User: The target is a STAS/SEC14 domain-containing protein from Cyanophyceae, possibly just one domain of it. Its site is mostly helical, with adjoining loops.

Target sequence: MAQSINLDIPDSIVQQAQQLASQSQQRIEDVLVERLTHSFTEHPVETLPDSQILALCNMQLDEQQQETLNTLTEKQREDDLTPADSQELQFLMGLYRRGLLRKAKALKIAVERGLLPPLSAA

Starting minibinder, 89 residues: SSDIVEAQLALLKAFYGDNVNGFFSEESFDSFASSFISEAADIDDDDELKDAFREAVDSFFDQVKEANDNFNDNFADALKELLIEYLDQ

Predicted complex (target, then binder):
Amino acid sequence: MAQSINLDIPDSIVQQAQQLASQSQQRIEDVLVERLTHSFTEHPVETLPDSQILALCNMQLDEQQQETLNTLTEKQREDDLTPADSQELQFLMGLYRRGLLRKAKALKIAVERGLLPPLSAA
Amino acid sequence: SSDIVEAQLALLKAFYGDNVNGFFSEESFDSFASSFISEAADIDDDDELKDAFREAVDSFFDQVKEANDNFNDNFADALKELLIEYLDQ
């Protein structure tokens, strides 16, 4: 589930985000979300406290992101993507892929720490 | 080895938890996962485990495709590539 928050972002960060958004034909909001997500996935999952490991095990795209992804993949199948659609699809697929790998790592670590039983035993 | 099987199952469980479109049931996934675990128990070779995982994933996606007219092959192919590449790290 995604939430909306207000942030005061330093001008230098906004300028960098805008440049990236223009180069990749993305919205600035999408670039910022991608960077924040990447920053959290760059933290070694094995160093996180138990509560954060368990939270990662349950992370998923929110309903709006899932709906958008479903719509865009259907448009792709029909060969009906605009260039803007294609960029948004690539962004959401990137979020999905990185989130999936991070969840898988969190599940493995949760088992190693004894927070969950071995997956092969379930 | 058991470490590869645990990584394979972690990836599958993460994928189940992100059931985009809701196109498979918990029962269907659990049956698939149990079948893979049983098959993998007799395999010691890491390359054979990777091949068995690829075939199991392919079979599961074929089963979901037959059950769900909304199935998107491009999305499925991207996920299959992700599952396979994860194990090659």

How do they meet?

Model: All structures and outcomes here are computed, with no experimental measurements behind them. The binder's first helix lies along target L100, K103, A104 and L107 and reaches the target loop at L119 and S120. Its fourth helix covers target M93, Y96, R97 and L101. The site thus mixes hydrophobic surface with positive charge.

User: Call the best design so far the parent sequence. After D3A, L9I, N72D and L82Y, how well does the binder bind?

Model: Probably less well than before. Binder L82 rests against target R97, L100 and L101, and binder L9 against target L119 and S120, while the other positions make little contact. Tyrosine may be too bulky, but this candidate has no reliable predicted placement to check that against.

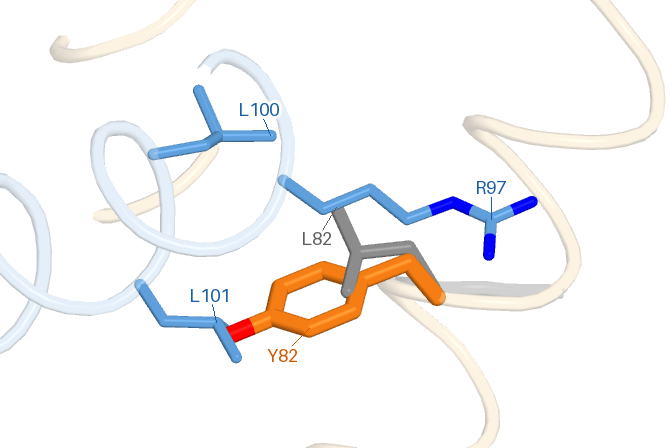
L82Y overlaid on the parent pose, with the old side chain gray, the new one orange, and target R97, L100 and L101 blue. Each close-up shows one of several predicted models, with close polar atoms joined by dashes; the text counts only contacts that most of the models share.

User: What are K13M and G17D likely to do to binding?

Model: Likely diminish it. Binder K13 leans on target L107, and binder G17 grazes target Q60 and K103. An acid near that lysine sounds attractive, but the candidate's placement is uncertain, and the contacts don't explain the loss.

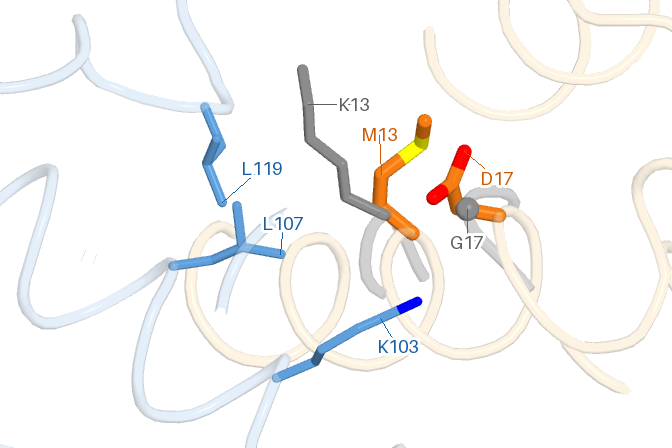
K13M and G17D overlaid on the parent pose, near target K103, L107 and L119.

User: Is F15Y with A33R a gain or a loss?

Model: A predicted loss. Binder F15 contacts target L100, whereas binder A33 has no steady partner. Burying a hydroxyl beside leucine could be costly, though no dependable complex emerges to show it.

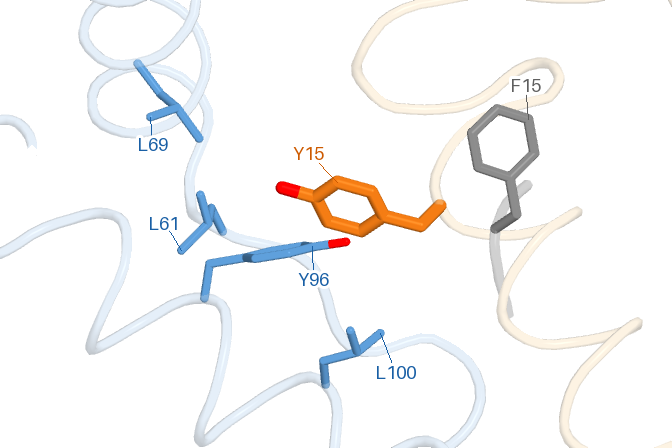
F15Y with target L61, L69, Y96 and L100.

User: Give a verdict on G17L with N21G: tighter, looser or the same?

Model: Looser, as modelled, with no clear binding arrangement. Binder N21 hydrogen-bonds to target N70. Glycine removes that side chain and may slacken the loop, while leucine at 17 offers nearby target K103 no complementary charge.

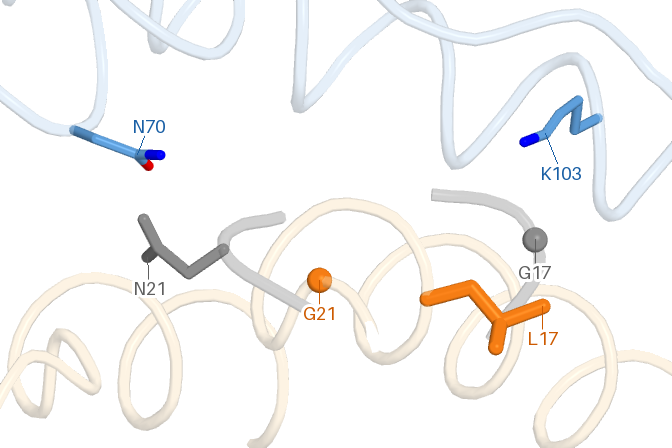
G17L and N21G overlaid on the parent pose, near target N70 and K103.

User: Does D18Q alone make a better binder than the parent sequence?

Model: No, it is predicted to be poorer. Binder D18 touches target Q60 and Y96 and forms a salt bridge with target K103. Glutamine drops the charge and adds length. Either might hurt, and the candidate cannot be placed reliably.

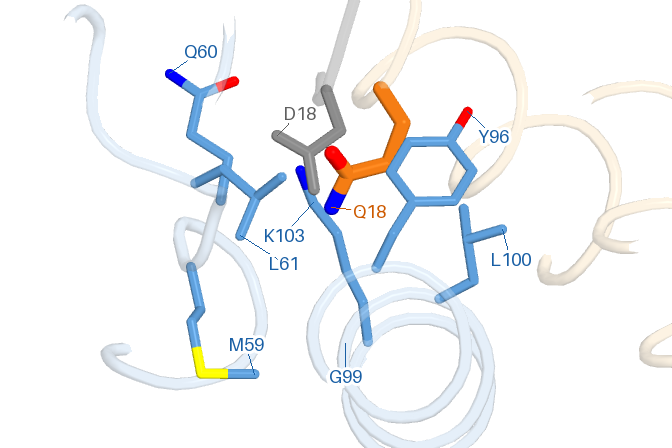
D18Q with target Q60, Y96, L100 and K103.

User: After D18N, A41E, L82D and L87F, how well does it bind?

Model: Probably better than before, and this becomes the parent sequence. Binder N18 gives up the salt bridge but hydrogen-bonds through its backbone to target Y96. Binder D82 trades some of leucine's packing for a salt bridge with target R97, still touching target L101. Positions 41 and 87 make no steady contact either way.

Elsewhere, binder A7 and A10 gain contact with target K108. The new charge pair plausibly helps, but no single change can take the credit.

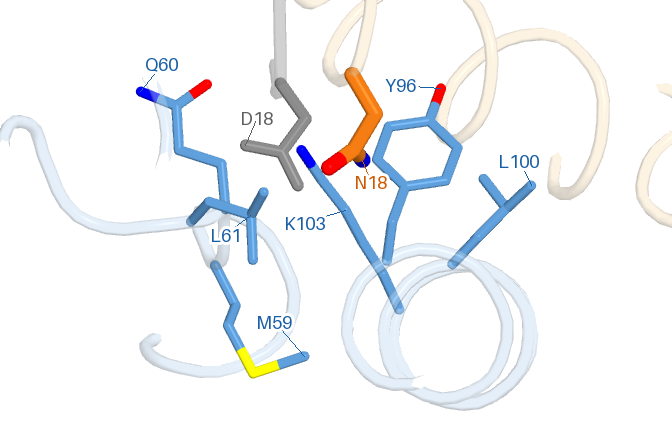
D18N with target Q60, Y96, L100 and K103.

User: What are E6F, F15I, F71I and D82E likely to do?

Model: Likely diminish binding greatly. Binder E6 hydrogen-bonds to the target backbone at L119 and S120, which a phenylalanine side chain cannot do. The changes at 15 and 82 also reshape the partners of target L100 and R97, while 71 has no steady partner. Without a trustworthy complex, the blame stays unassigned.

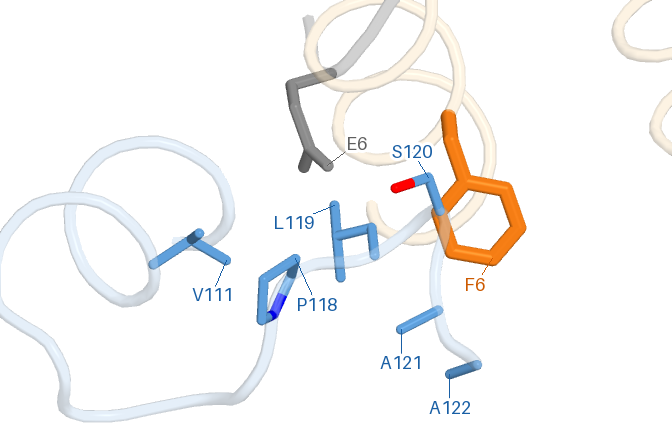
E6F overlaid on the parent pose, near target P118, L119 and S120.

User: Is the candidate with E6S, F15W, F75V and L79N a gain or a loss?

Model: Seemingly a large loss, with no settled placement in the prediction. Serine may fall short of the target loop, and tryptophan may crowd target L100. Binder F75 and L79 both lie against target Y96, so shrinking one and making the other polar could erode that hydrophobic patch.

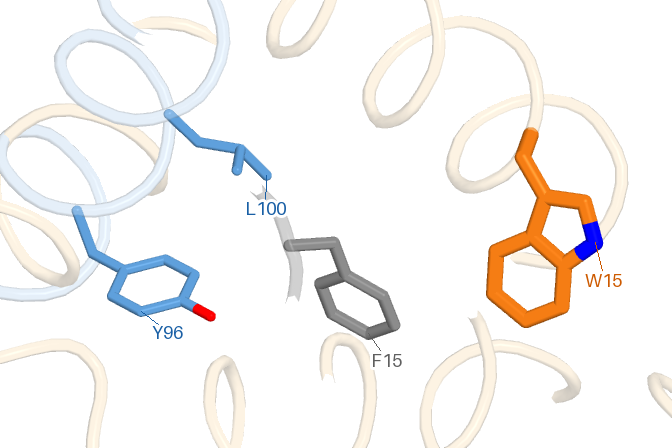
F15W overlaid on the parent pose, near target Y96 and L100.

User: Your verdict on F75H with D82N?

Model: Much looser, by prediction. Binder F75 nestles against target M93, Y96 and R97, and histidine is smaller and more polar. Asparagine at 82 cannot keep the salt bridge to target R97. Both are plausible causes, though the new contacts are unresolved.

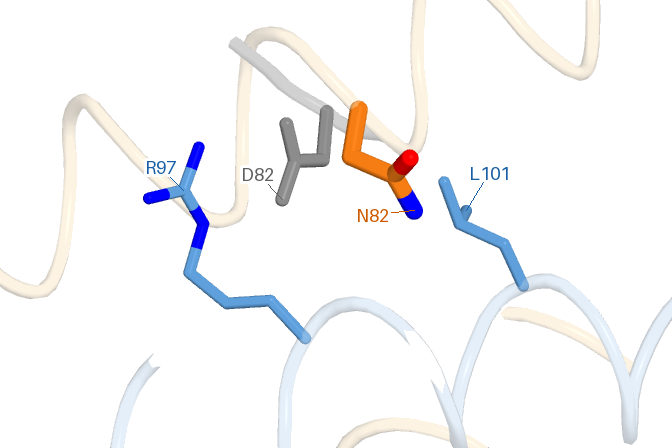
D82N overlaid on the parent pose, near target R97 and L101.

User: Does G17E alone beat the parent sequence?

Model: Yes, it is predicted to bind far better, and it is carried forward. Where glycine only brushes target Q60 and K103, glutamate lies along that lysine and forms a salt bridge with it. This apparently outweighs lost contacts between binder K13 and target L119, and binder V20 and target Q66. The earlier aspartate may lack the reach, but it comes with K13M and a different parent.

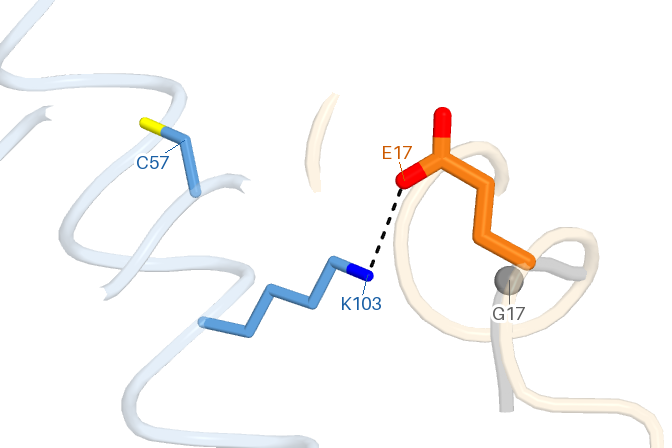
G17E with target C57 and K103.

User: After A33R and L79I, how well does it bind?

Model: Probably better, and both changes join the parent sequence. Unlike alanine, binder R33 reaches the backbone of target L119 with a hydrogen bond. Binder I79 keeps leucine's contact with target Y96 and adds target R97. Binder N70 and N72 gain hydrogen bonds to target R77 and T73, although binder F75 and D82 lose some packing. A33R also appears in the losing F15Y candidate, so it is no guarantee of improvement.

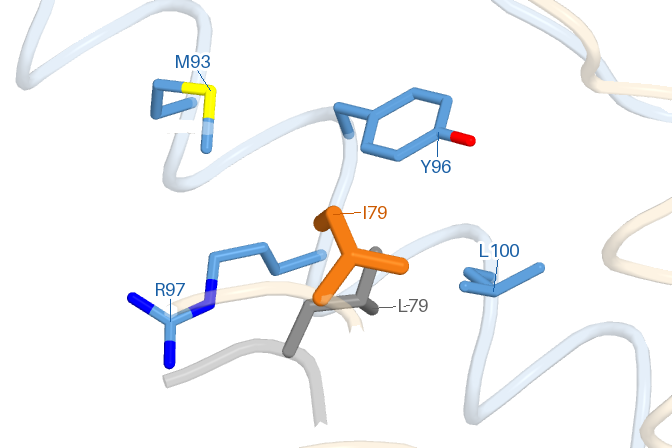
L79I with target M93, Y96, R97 and L100.

User: What are A14V and N18Q likely to do?

Model: Likely diminish binding sharply. Binder V14 keeps alanine's contacts with target K103 and A104 and adds target L100. Binder Q18 holds on to target Y96 but loses target Q60. Meanwhile, binder D3 and A10 lose target K108, and binder E17 no longer lies snugly against target K103. Valine may wedge the helix away, but glutamine at 18 is also suspect, given its earlier loss.

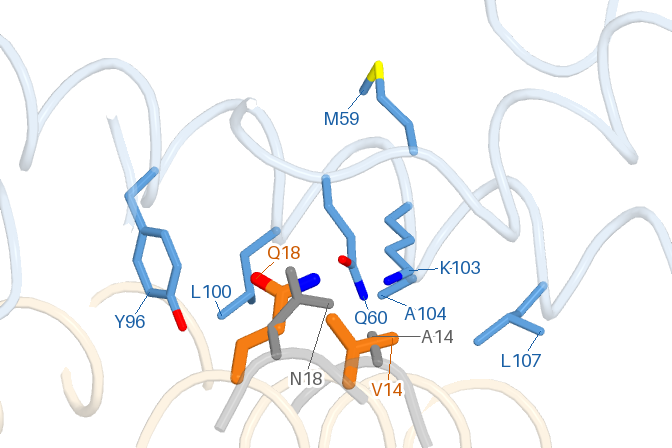
A14V and N18Q with target Q60, Y96, L100, K103 and A104.

User: Are D3N, N70S, D82F and L83Q together a gain or a loss?

Model: A large predicted loss. Replacing binder D3 and D82 removes the acids that pair with target K108 and R97, a reasonable explanation. Binder N70 bonds to target R77 through its backbone, and binder L83 only skims target L100. Where the replacements would sit is unclear.

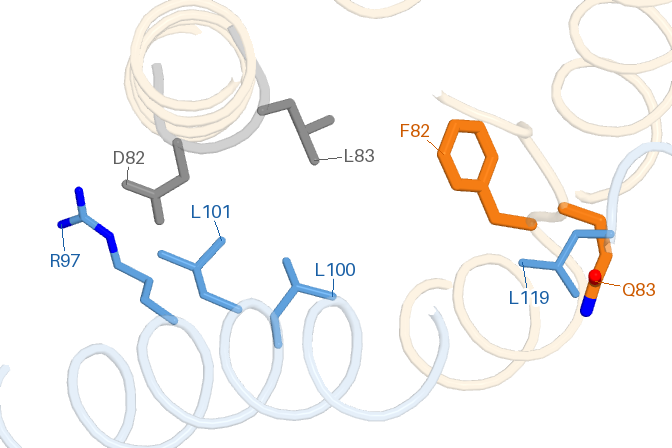
D82F and L83Q overlaid on the parent pose, near target R97, L100 and L101.

User: Tighter, looser or the same with E17A and F71Y?

Model: Much looser is the expectation. Binder A17 loses the packing and salt bridge with target K103 and merely grazes target Q60. The bridge from binder D3 to target K108 goes too. Either ring at 71 hardly meets target R77, which suggests that the missing glutamate is the main cause.

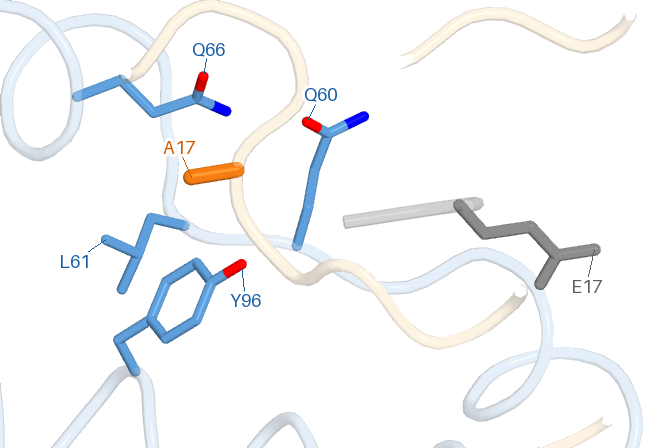
E17A, with the old binder overlaid on the new pose, near target Q60, L61, Q66 and Y96.

User: Does the candidate with L9Y, N21V, D69E and N70V improve on the parent sequence?

Model: No, it is modelled as a poorer binder. Binder Y9 keeps leucine's contacts with target L119 and S120, and position 69 loses only a faint touch. Binder V21 still meets target N70, but its hydrogen bonds to that residue and target T73 vanish, as does the bond from binder position 70 to target R77. Despite some gains elsewhere, the thinner hydrogen-bond network may explain the decline.

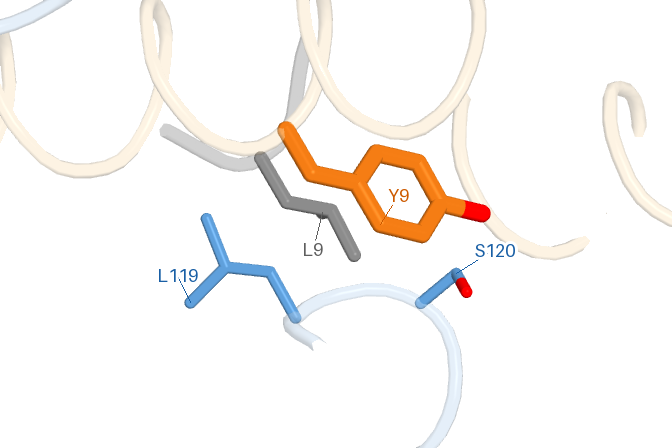
L9Y with target L119 and S120.

User: After F71E and N74D, how well does it bind?

Model: Probably less well. Binder E71 sits more firmly against target R77 than phenylalanine does, and binder N72 gains a hydrogen bond there. However, position 74 loses target Q76, binder F15 loses target L100, and the loop's earlier bonds to target R77 and T73 disappear. The added acids seem to disturb more than they supply.

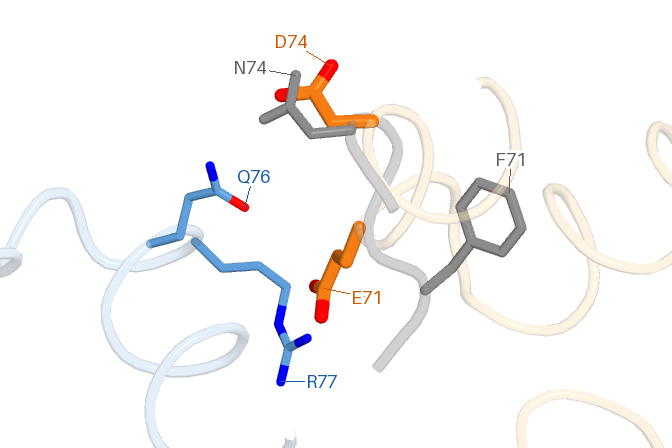
F71E and N74D with target Q76 and R77.

User: What are L11E, K13Q, F71L and Y86W likely to do?

Model: Likely diminish binding severely, with no convincing complex predicted. Binder L11, K13 and Y86 rest against target A104, L107 and L101 respectively, while binder F71 is peripheral. Burying glutamate against an alanine could be expensive, but its effect isn't isolated.

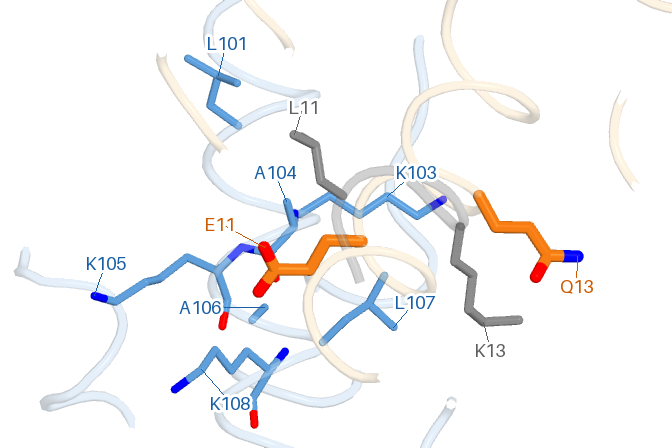
L11E and K13Q overlaid on the parent pose, near target A104, L107 and K108.

User: Which design comes out best overall?

Model: The one carrying G17E, D18N, A33R, A41E, L79I, L82D and L87F. It has a confidently modelled interface and is predicted to bind far better than the start.

Final sequence: SSDIVEAQLALLKAFYENNVNGFFSEESFDSFRSSFISEAEDIDDDDELKDAFREAVDSFFDQVKEANDNFNDNFADAIKEDLIEYFDQ

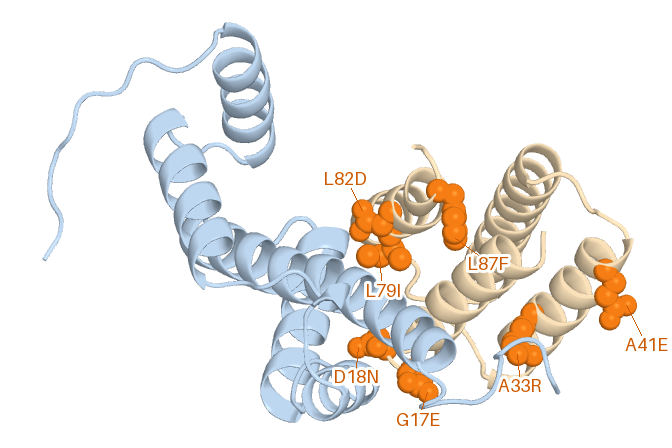
The final complex, with the target pale blue, the binder pale orange and the changed side chains as orange spheres.

User: What does this target want from a binder?

Model: The predictions favor a hydrophobic center edged by well-placed acids. The clearest case is binder E17 against target K103, supported by a change made alone. Binder D82 and D3 pair with target R97 and K108, and binder E6 and R33 hydrogen-bond to the target loop around L119, though their evidence comes from combined changes.

In the center, the favored design keeps small binder A10 and A14 against the target helix, binder L11 and F15 on target A104 and L100, binder F75 and I79 around target Y96, and binder Y86 on target L101. Asparagines at binder 18, 21, 70 and 72 supply loop hydrogen bonds, several through the backbone.

The predictions disfavor glutamine at 18 and, less cleanly, extra bulk at 14, replacing the phenylalanines at 15 and 75, polar residues in the hydrophobic center, and removing paired acids. Added negative charge appears useful where it reaches a partner without disrupting the surrounding hydrogen bonds.